An aspartate on a loop, with a second aspartate right beside it, stands out in the acid-rich site we are considering. Our target is a DUF7716 domain-containing protein from Pseudomonas, and our binder is a 120-residue nanobody. Every structure and every change in binding here is computed, not measured.

Target sequence: MMKSIAIEKPIVMADLIDSLKSGSGIIDDLCLYTDEEIEIITPETICYLDRYPEIVNDEEVHSDFVNSNELELLYYGQQFKDVLTNVYKQKETANIDVVVQALNYYLDNDDFFDIV

Starting nanobody: QGQLVESGGGLVQPGGSLRLSCADAGSTFSRHDMGWYRQAPGKERELVARISFRGAATYADFVKGRFTISRDNAKSTLYLQMNSLKPEDTAMYYCAKIMYYSPGNEILIWGQGTRVTVSA

The predicted pose of the binder on its target:
């Protein structure tokens, strides 16, 4: 039985990562949002999951929840999942700090982080 | 529609330089990856350079250090500095904003293009 992840609820980044570690959660069809534009993701970052935006007149149109709460898009779910998949393929036992480092690296470099 | 506007193209001699600009009149420029693409007559449109919303750049192999992509999020403007231009760089150059509407499915929002001609 796949465990669904609650949408439009606050989730701590570390908890989200833990729930997705085994591939038991599904975020492919979701995006990650934050209360404000953040420069650095930490394990304590609070995020929200919601649907992908619609594209209307070449602009993203986000959900009512995202708009009403003035949330900012942080990550597309597929890209988030791809980063986690890449990290755990390199080191199955990667800790949360390494995973978060990889998430920030991807946003900063448009590339996957190499664990040394 | 048509919120991306390229400029800076023109006629230049081999070895010359041009700086292309792309102004984004839409919202959320600072949150999108952007790219420059080009299309020569009779050829498919191809990636020249891509830059992430945080400023990380990647280049097609043919660029070989001659071009530099950059962005100014405060001005909602994308740039392509083109140096050491060659006749084979002659093409229509397009700005693109990269969006995702579902997992694994990106859409590119195109500008109208600016022409670059490199000839003696």
């Amino acid at each position: 039985m796949m465990k669904s992840i609650a949408i439009e609820k606050p989730i701590v980044m570390a908890d989200l990562i833990d729930s997705l570690k085994s591939g038991s959660g599904i975020i492919d069809d979701l995006c990650l949002y934050t209360d404000e534009e953040i420069e650095i993701i930490t394990p304590e970052t609070i995020c929200y999951l919601d649907r992908y935006p619609e594209i209307v007149n070449d602009e993203e149109v986000h959900s009512d929840f995202v708009n009403s709460n003035e949330l900012e898009l942080l990550y597309y779910g597929q890209q988030f999942k791809d980063v986690l998949t890449n990290v755990y393929k390199q080191k199955e036992t990667a800790n949360i700090d390494v995973v978060v480092q990889a998430l920030n690296y991807y946003l900063d470099n448009d590339d996957f982080f190499d664990i040394v | 529609q048509g919120q991306l506007v390229e400029s800076g193209g023109g006629l230049v001699q081999p070895g010359g330089s041009l700086r292309l600009s792309c102004a984004d009149a839409g919202s959320t420029f600072s949150r999108h990856d952007m790219g420059w693409y080009r299309q020569a007559p009779g050829k498919e449109r191809e990636l020249v350079a891509r830059i992430s919303f945080r400023g990380a750049a990647t280049y097609a192999d043919f660029v070989k250090g001659r071009f530099t992509i950059s962005r100014d999020n405060a001005k909602s403007t994308l740039y392509l500095q083109m140096n050491s231009l060659k006749p084979e760089d002659t093409a229509m150059y397009y700005c693109a904003k990269i969006m995702y509407y579902s997992p694994g499915n990106e859409i590119l929002i195109w500008g109208q293009g600016t022409r670059v001609t490199v000839s003696a």

Numbering runs sequentially along each chain, without an antibody scheme.

## Mutant 1: R54Y + M99I

The starting nanobody cannot be placed reliably on the target, so its Arg54 in CDR2 and Met99 in CDR3 have no assignable partners. Can anyone tell me whether R54Y + M99I gains or loses affinity?

Result: It loses predicted affinity, and we keep the start. Placement remains uncertain, so contacts cannot explain the loss.

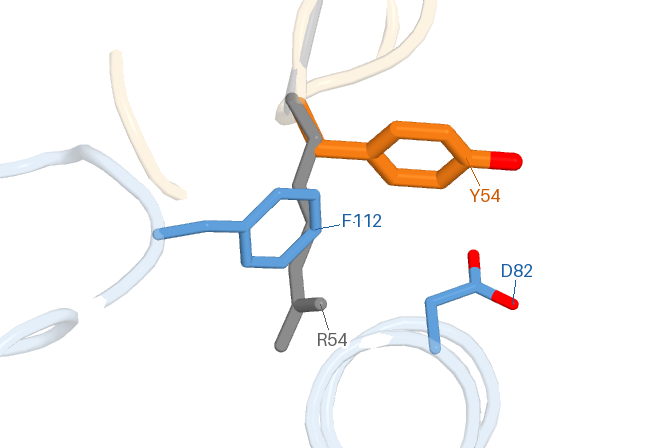
R54Y near target Asp82 and Phe112, with the old binder laid onto the new pose (old side chain gray, new orange, target residues blue). These views use one predicted model apiece and draw its polar contacts as dashes; the text goes by what most predictions agree on, which may be fewer bonds.

## Mutant 2: F53K + S102P

The binder's Phe53 in CDR2 and Ser102 in CDR3 likewise lack dependable contacts. A quick check on F53K + S102P: gain, loss, or wash?

Result: A predicted gain, and both edits carry forward. A pose emerges in which Lys53 hydrogen-bonds to the backbone of target Leu73, while Pro102 rests against target Asp29 and Tyr52. Lysine may suit the acidic surface and proline may steady CDR3, but we cannot divide the credit.

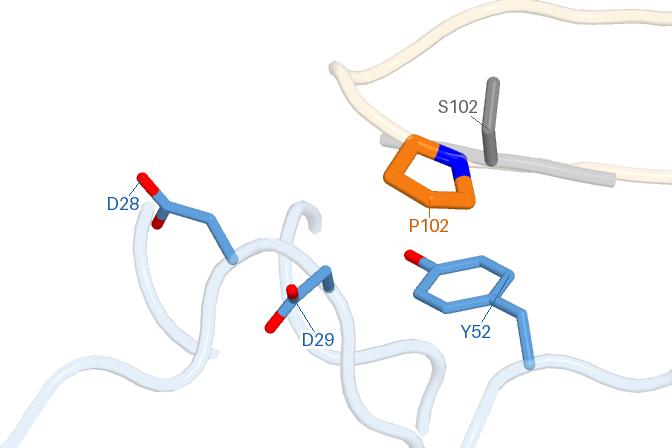
S102P beside target Asp28, Asp29 and Tyr52.

## Mutant 3: R54I

Binder Arg54 now hydrogen-bonds to the target backbone at Ile38 and Glu39, lies against target Leu107, and forms a salt bridge with target Asp108. Is the binder improved by R54I?

Result: It appears not; predicted binding worsens sharply, and no reliable pose remains. Isoleucine offers neither charge nor side-chain hydrogen bonds, so an anchor has probably gone.

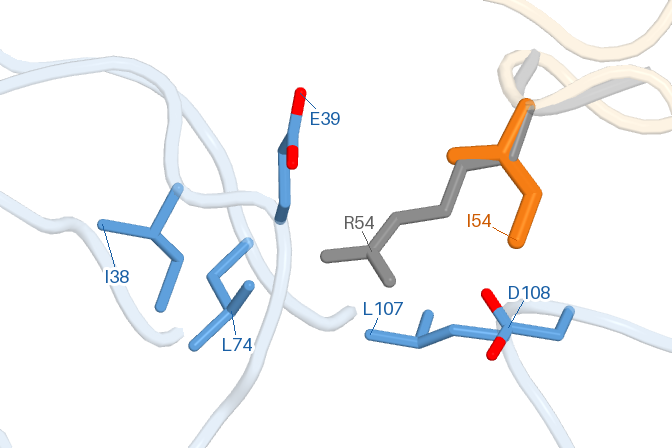
R54I laid onto the earlier pose, among target Ile38, Glu39, Leu74, Leu107 and Asp108.

## Mutant 4: R54Y + P102K

Take that same arginine, together with binder Pro102, which touches target Asp29 and Tyr52. Would you say R54Y + P102K binds more tightly or more loosely than the best design so far?

Result: Far more loosely, by prediction, with no trustworthy placement. Losing arginine's salt bridge is a plausible cause, though losing proline may contribute.

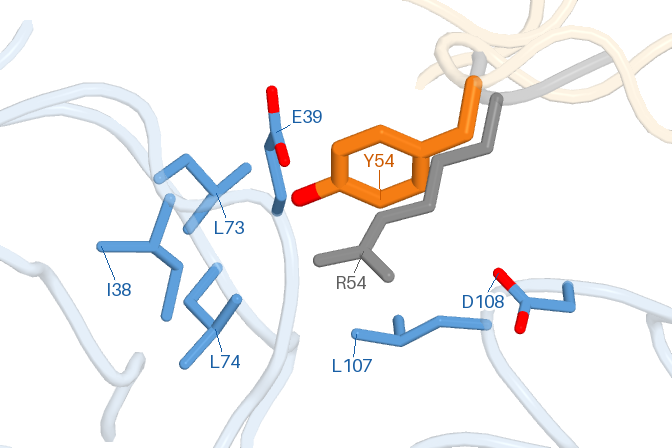
R54Y among target Ile38, Glu39, Leu73, Leu74, Leu107 and Asp108.

## Mutant 5: T58K

Thr58 in CDR2 only grazes target Asp110. Does T58K make this a weaker binder?

Result: No, a much stronger one in the model, and we keep the edit. Lys58 lies along target Asp110 and hydrogen-bonds to its backbone. Its reach and positive charge probably suit this acidic loop.

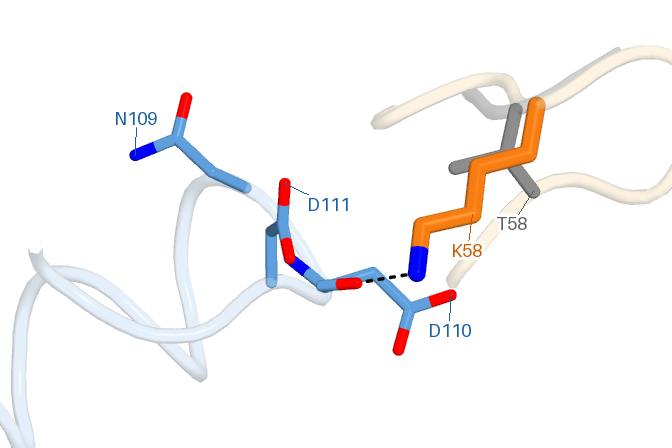
T58K beside target Asn109, Asp110 and Asp111.

## Mutant 6: P102M

Binder Pro102 still sits against target Asp29 and Tyr52. Is binding preserved with P102M?

Result: No, predicted binding is reduced. Met102 merely brushes target Tyr52, although binder Pro103 now meets target Asp28. The compact proline ring may fit here better than a flexible chain.

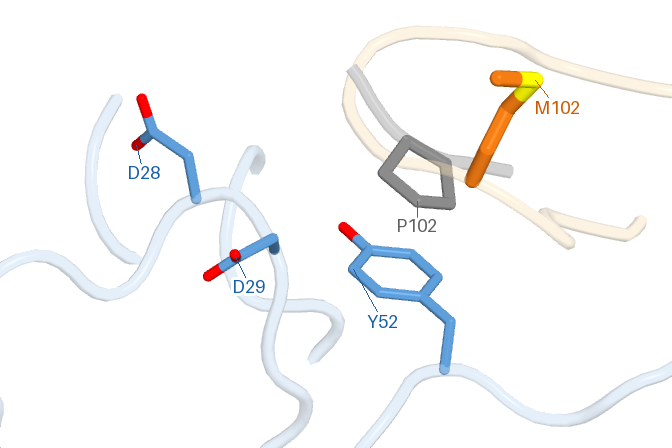
P102M beside target Asp28, Asp29 and Tyr52.

## Mutant 7: S52N

Ser52 in CDR2 leans on target Asp110. Can you tell me whether S52N loses or gains affinity relative to the best design so far?

Result: It gains predicted affinity and carries forward. Asn52 hydrogen-bonds to the backbone of target Leu107, and Lys97 in CDR3 gains a salt bridge with target Glu59. The longer amide probably reaches backbone that serine cannot.

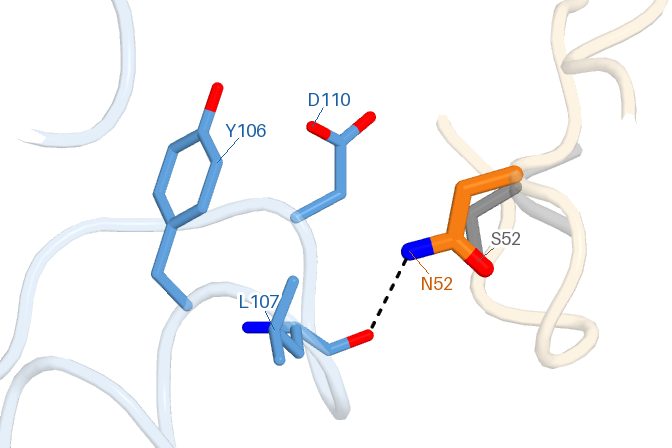
S52N beside target Tyr106, Leu107 and Asp110.

## Mutant 8: A56V

Ala56 in CDR2 nestles against target Asn109. Your quick call on A56V: gain, loss, or wash?

Result: A large predicted loss. Val56 touches target Asp108 as well as Asn109, so the contacts alone do not explain it. Perhaps a branched side chain crowds this spot.

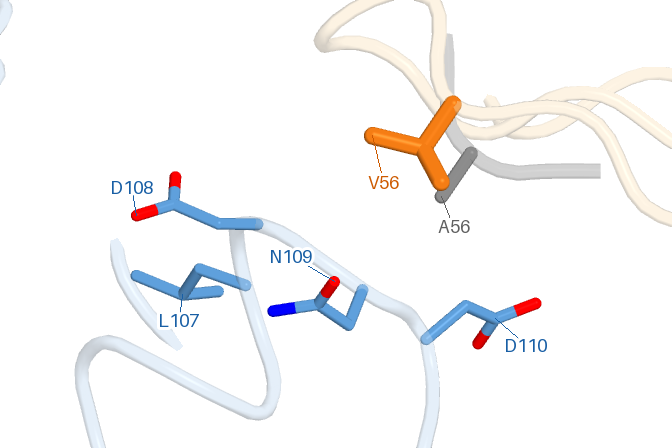
A56V beside target Leu107, Asp108, Asn109 and Asp110.

## Mutant 9: K58Y

Binder Lys58 holds target Asp110 through packing and a hydrogen bond to its backbone. Does K58Y improve things?

Result: It appears not; modelled binding worsens. Tyr58 hardly reaches that aspartate, though binder Met99 picks up target Asp58. The ring apparently cannot replace lysine's charged tip.

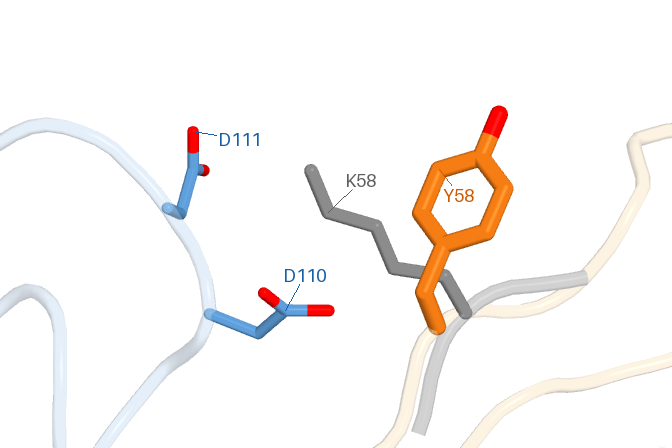
K58Y beside target Asp110 and Asp111.

## Mutant 10: I109N

Ile109 in CDR3 rests on target Asp58. Would you expect I109N to bind more tightly or more loosely than the best design so far?

Result: More loosely, the model says. Binder Asn109 keeps that contact, but binder Thr28 and Lys97 lose target Glu59, and binder Lys53 loses target Leu73. Isoleucine may help seat the wider interface.

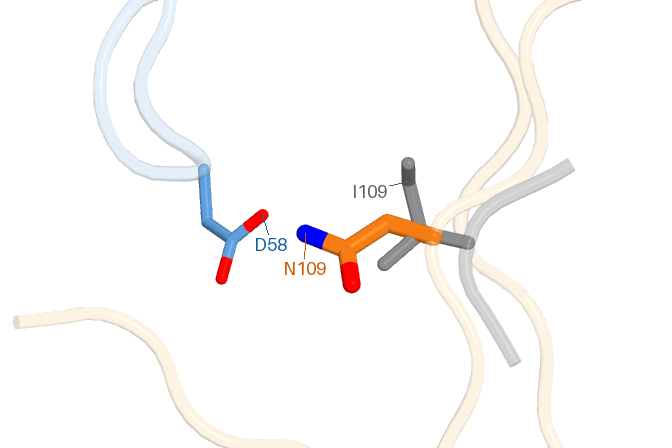
I109N beside target Asp58.

## Mutant 11: N52R + P102N

Binder Asn52 bonds to the backbone of target Leu107, and binder Pro102 meets target Asp29 and Tyr52. Does N52R + P102N weaken binding?

Result: Yes, it is predicted to be far weaker. Arg52 gains a hydrogen bond to target Gln79 and a salt bridge with target Asp110, but Asn102 only skims target Tyr52. Despite new CDR3 packing, binder Thr28 and Lys97 release target Glu59. Either edit could be responsible.

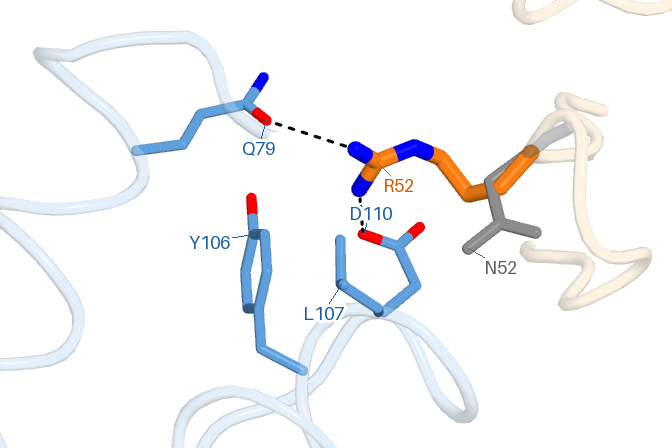
N52R among target Gln79, Tyr106, Leu107 and Asp110.

## Mutant 12: K58F

Return to binder Lys58 and its bond to the backbone of target Asp110. Is binding preserved with K58F?

Result: No, computed binding falls. Phe58 scarcely meets the aspartate, and binder Lys97 loses its salt bridge. The likely reason is that phenylalanine brings no charge or side-chain donor.

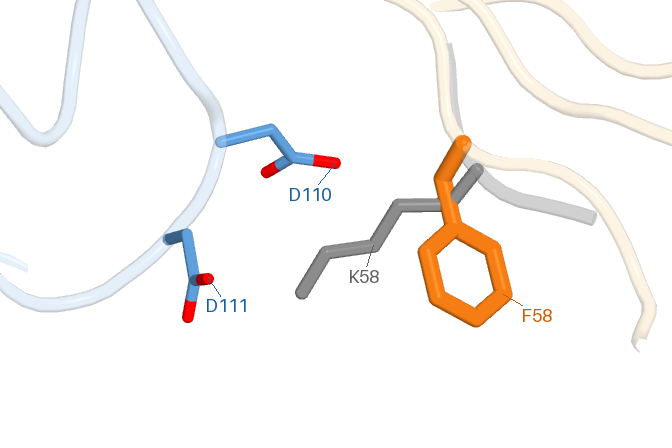
K58F beside target Asp110 and Asp111.

## Mutant 13: K58T

K58T restores threonine where the binder's lysine grips target Asp110, this time with binder Asn52 present. Who can tell me whether affinity is lost or gained?

Result: Predicted affinity is lost. Thr58 makes only glancing contact, and in CDR3, Tyr101 takes over target Tyr52 and Ile55 from binder Pro102 and Ile107. Threonine seems too short to make lysine's bond.

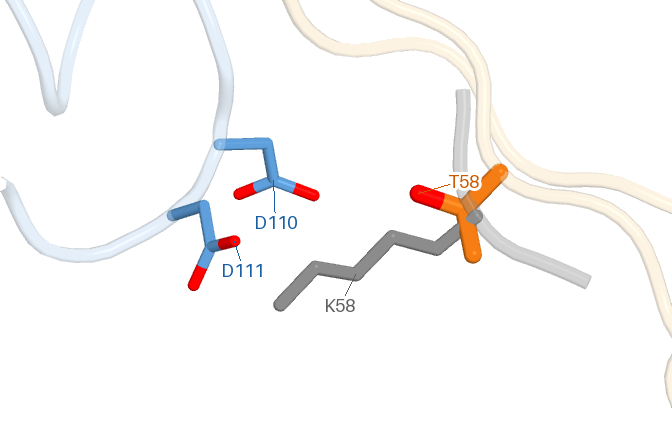
K58T beside target Asp110 and Asp111.

## Mutant 14: P102M

With binder Asn52 in place, Pro102 in CDR3 still contacts target Asp29 and Tyr52. P102M in this setting: gain, loss, or wash?

Result: A predicted loss again. Met102 just grazes target Tyr52, while binder Met99, Tyr101 and Pro103 gain contacts. These apparently fail to make up for proline's fit or stiffness.

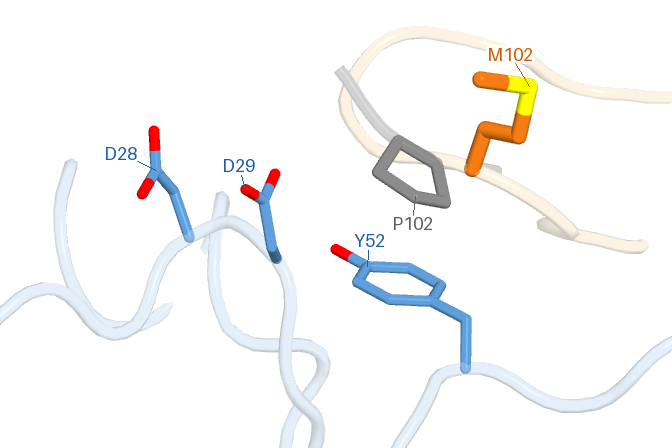
P102M near target Asp28, Asp29 and Tyr52.

## Mutant 15: K58L

Binder Lys58 both lies along target Asp110 and bonds to its backbone. Is the binder improved by the aliphatic side chain of K58L?

Result: Apparently not; predicted binding worsens. Leu58 keeps the packing but loses the hydrogen bond, suggesting that lysine's amino group matters.

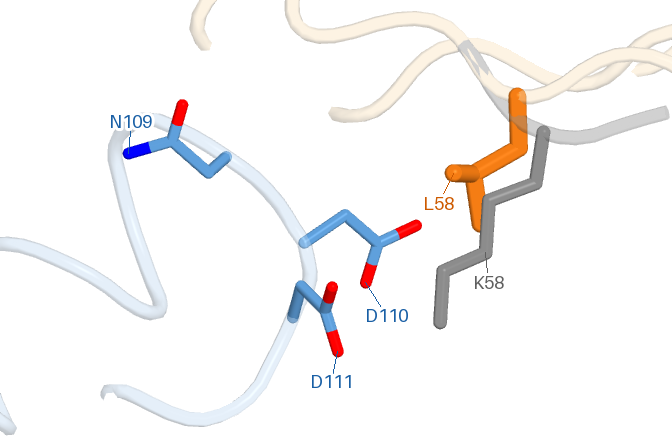
K58L beside target Asn109, Asp110 and Asp111.

## Mutant 16: I109Y

I109Y puts a ring where binder Ile109 meets target Asp58. Would you say it binds more tightly or more loosely?

Result: More loosely, by prediction. Tyr109 reaches target Ile55 as well as Asp58, and binder Met99 also gains that aspartate. These added contacts leave the loss unexplained.

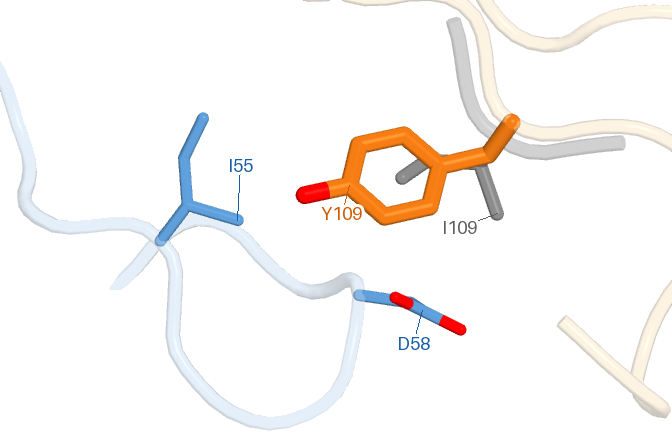
I109Y beside target Ile55 and Asp58.

## Mutant 17: Y100W

Tyr100 in CDR3 lies against target Tyr76. Does Y100W make a weaker binder?

Result: Yes, weaker in the model. Trp100 keeps the same partner, so the contacts offer no explanation, though the larger ring may fit less comfortably.

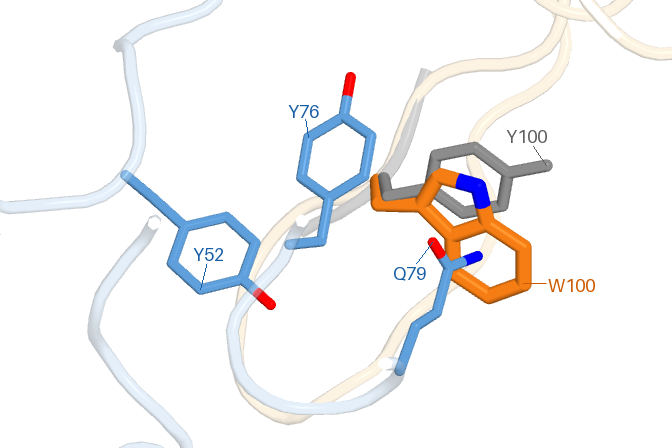
Y100W among target Tyr52, Tyr76 and Gln79.

## Mutant 18: I109L

I109L swaps binder Ile109, resting on target Asp58, for its isomer. Is binding preserved?

Result: No, predicted binding is greatly reduced. Leu109 retains that contact, but binder Thr28, Lys97 and Met99 all lose target Glu59. Since asparagine and tyrosine also do worse, isoleucine's particular shape probably matters more than hydrophobicity alone.

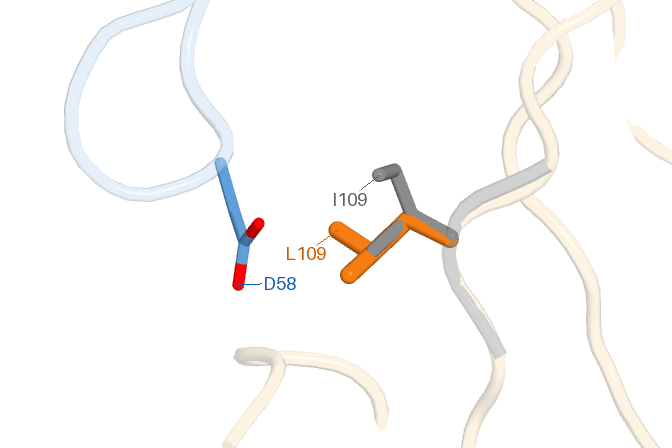
I109L beside target Asp58.

## What does this target want?

The best design overall is mutant 7, carrying S52N + F53K + T58K + S102P. It is predicted to bind far better than the start, with moderate confidence in its interface.

Final sequence: QGQLVESGGGLVQPGGSLRLSCADAGSTFSRHDMGWYRQAPGKERELVARINKRGAAKYADFVKGRFTISRDNAKSTLYLQMNSLKPEDTAMYYCAKIMYYPPGNEILIWGQGTRVTVSA

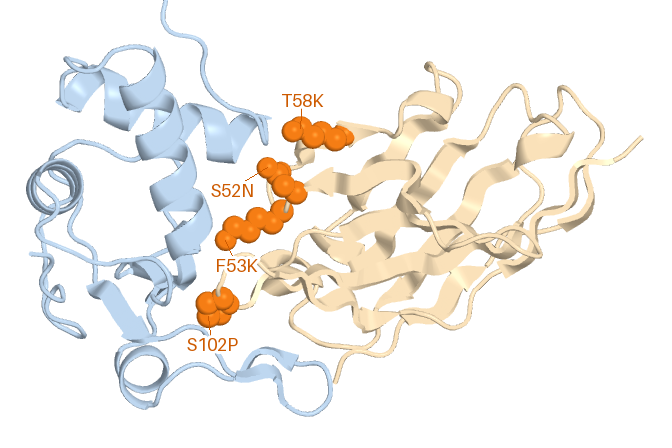
The final complex, with the target pale blue, the binder pale orange and the side chains changed from the start as orange spheres.

The predictions favor a positively charged CDR2 that hydrogen-bonds to the target's backbone. That means binder Asn52 reaching target Leu107, binder Lys58 at target Asp110, and binder Arg54 engaging target Ile38 and Glu39 while pairing with target Asp108. Binder Lys53 fits this pattern at target Leu73, though it is never tested alone. At binder position 56, small alanine is strongly preferred to valine.

In CDR3, the predictions favor particular shapes: Pro102 against target Asp29 and Tyr52, Tyr100 against target Tyr76, and Ile109 against target Asp58. The links from binder Thr28 and Lys97 to target Glu59 also look worth keeping, since several losing mutants shed them.

They disfavor uncharged replacements for binder Arg54 or Lys58, a flexible chain in place of Pro102, and even conservative swaps at Tyr100 or Ile109. On this acidic surface, extra contacts alone do not assure better predicted binding.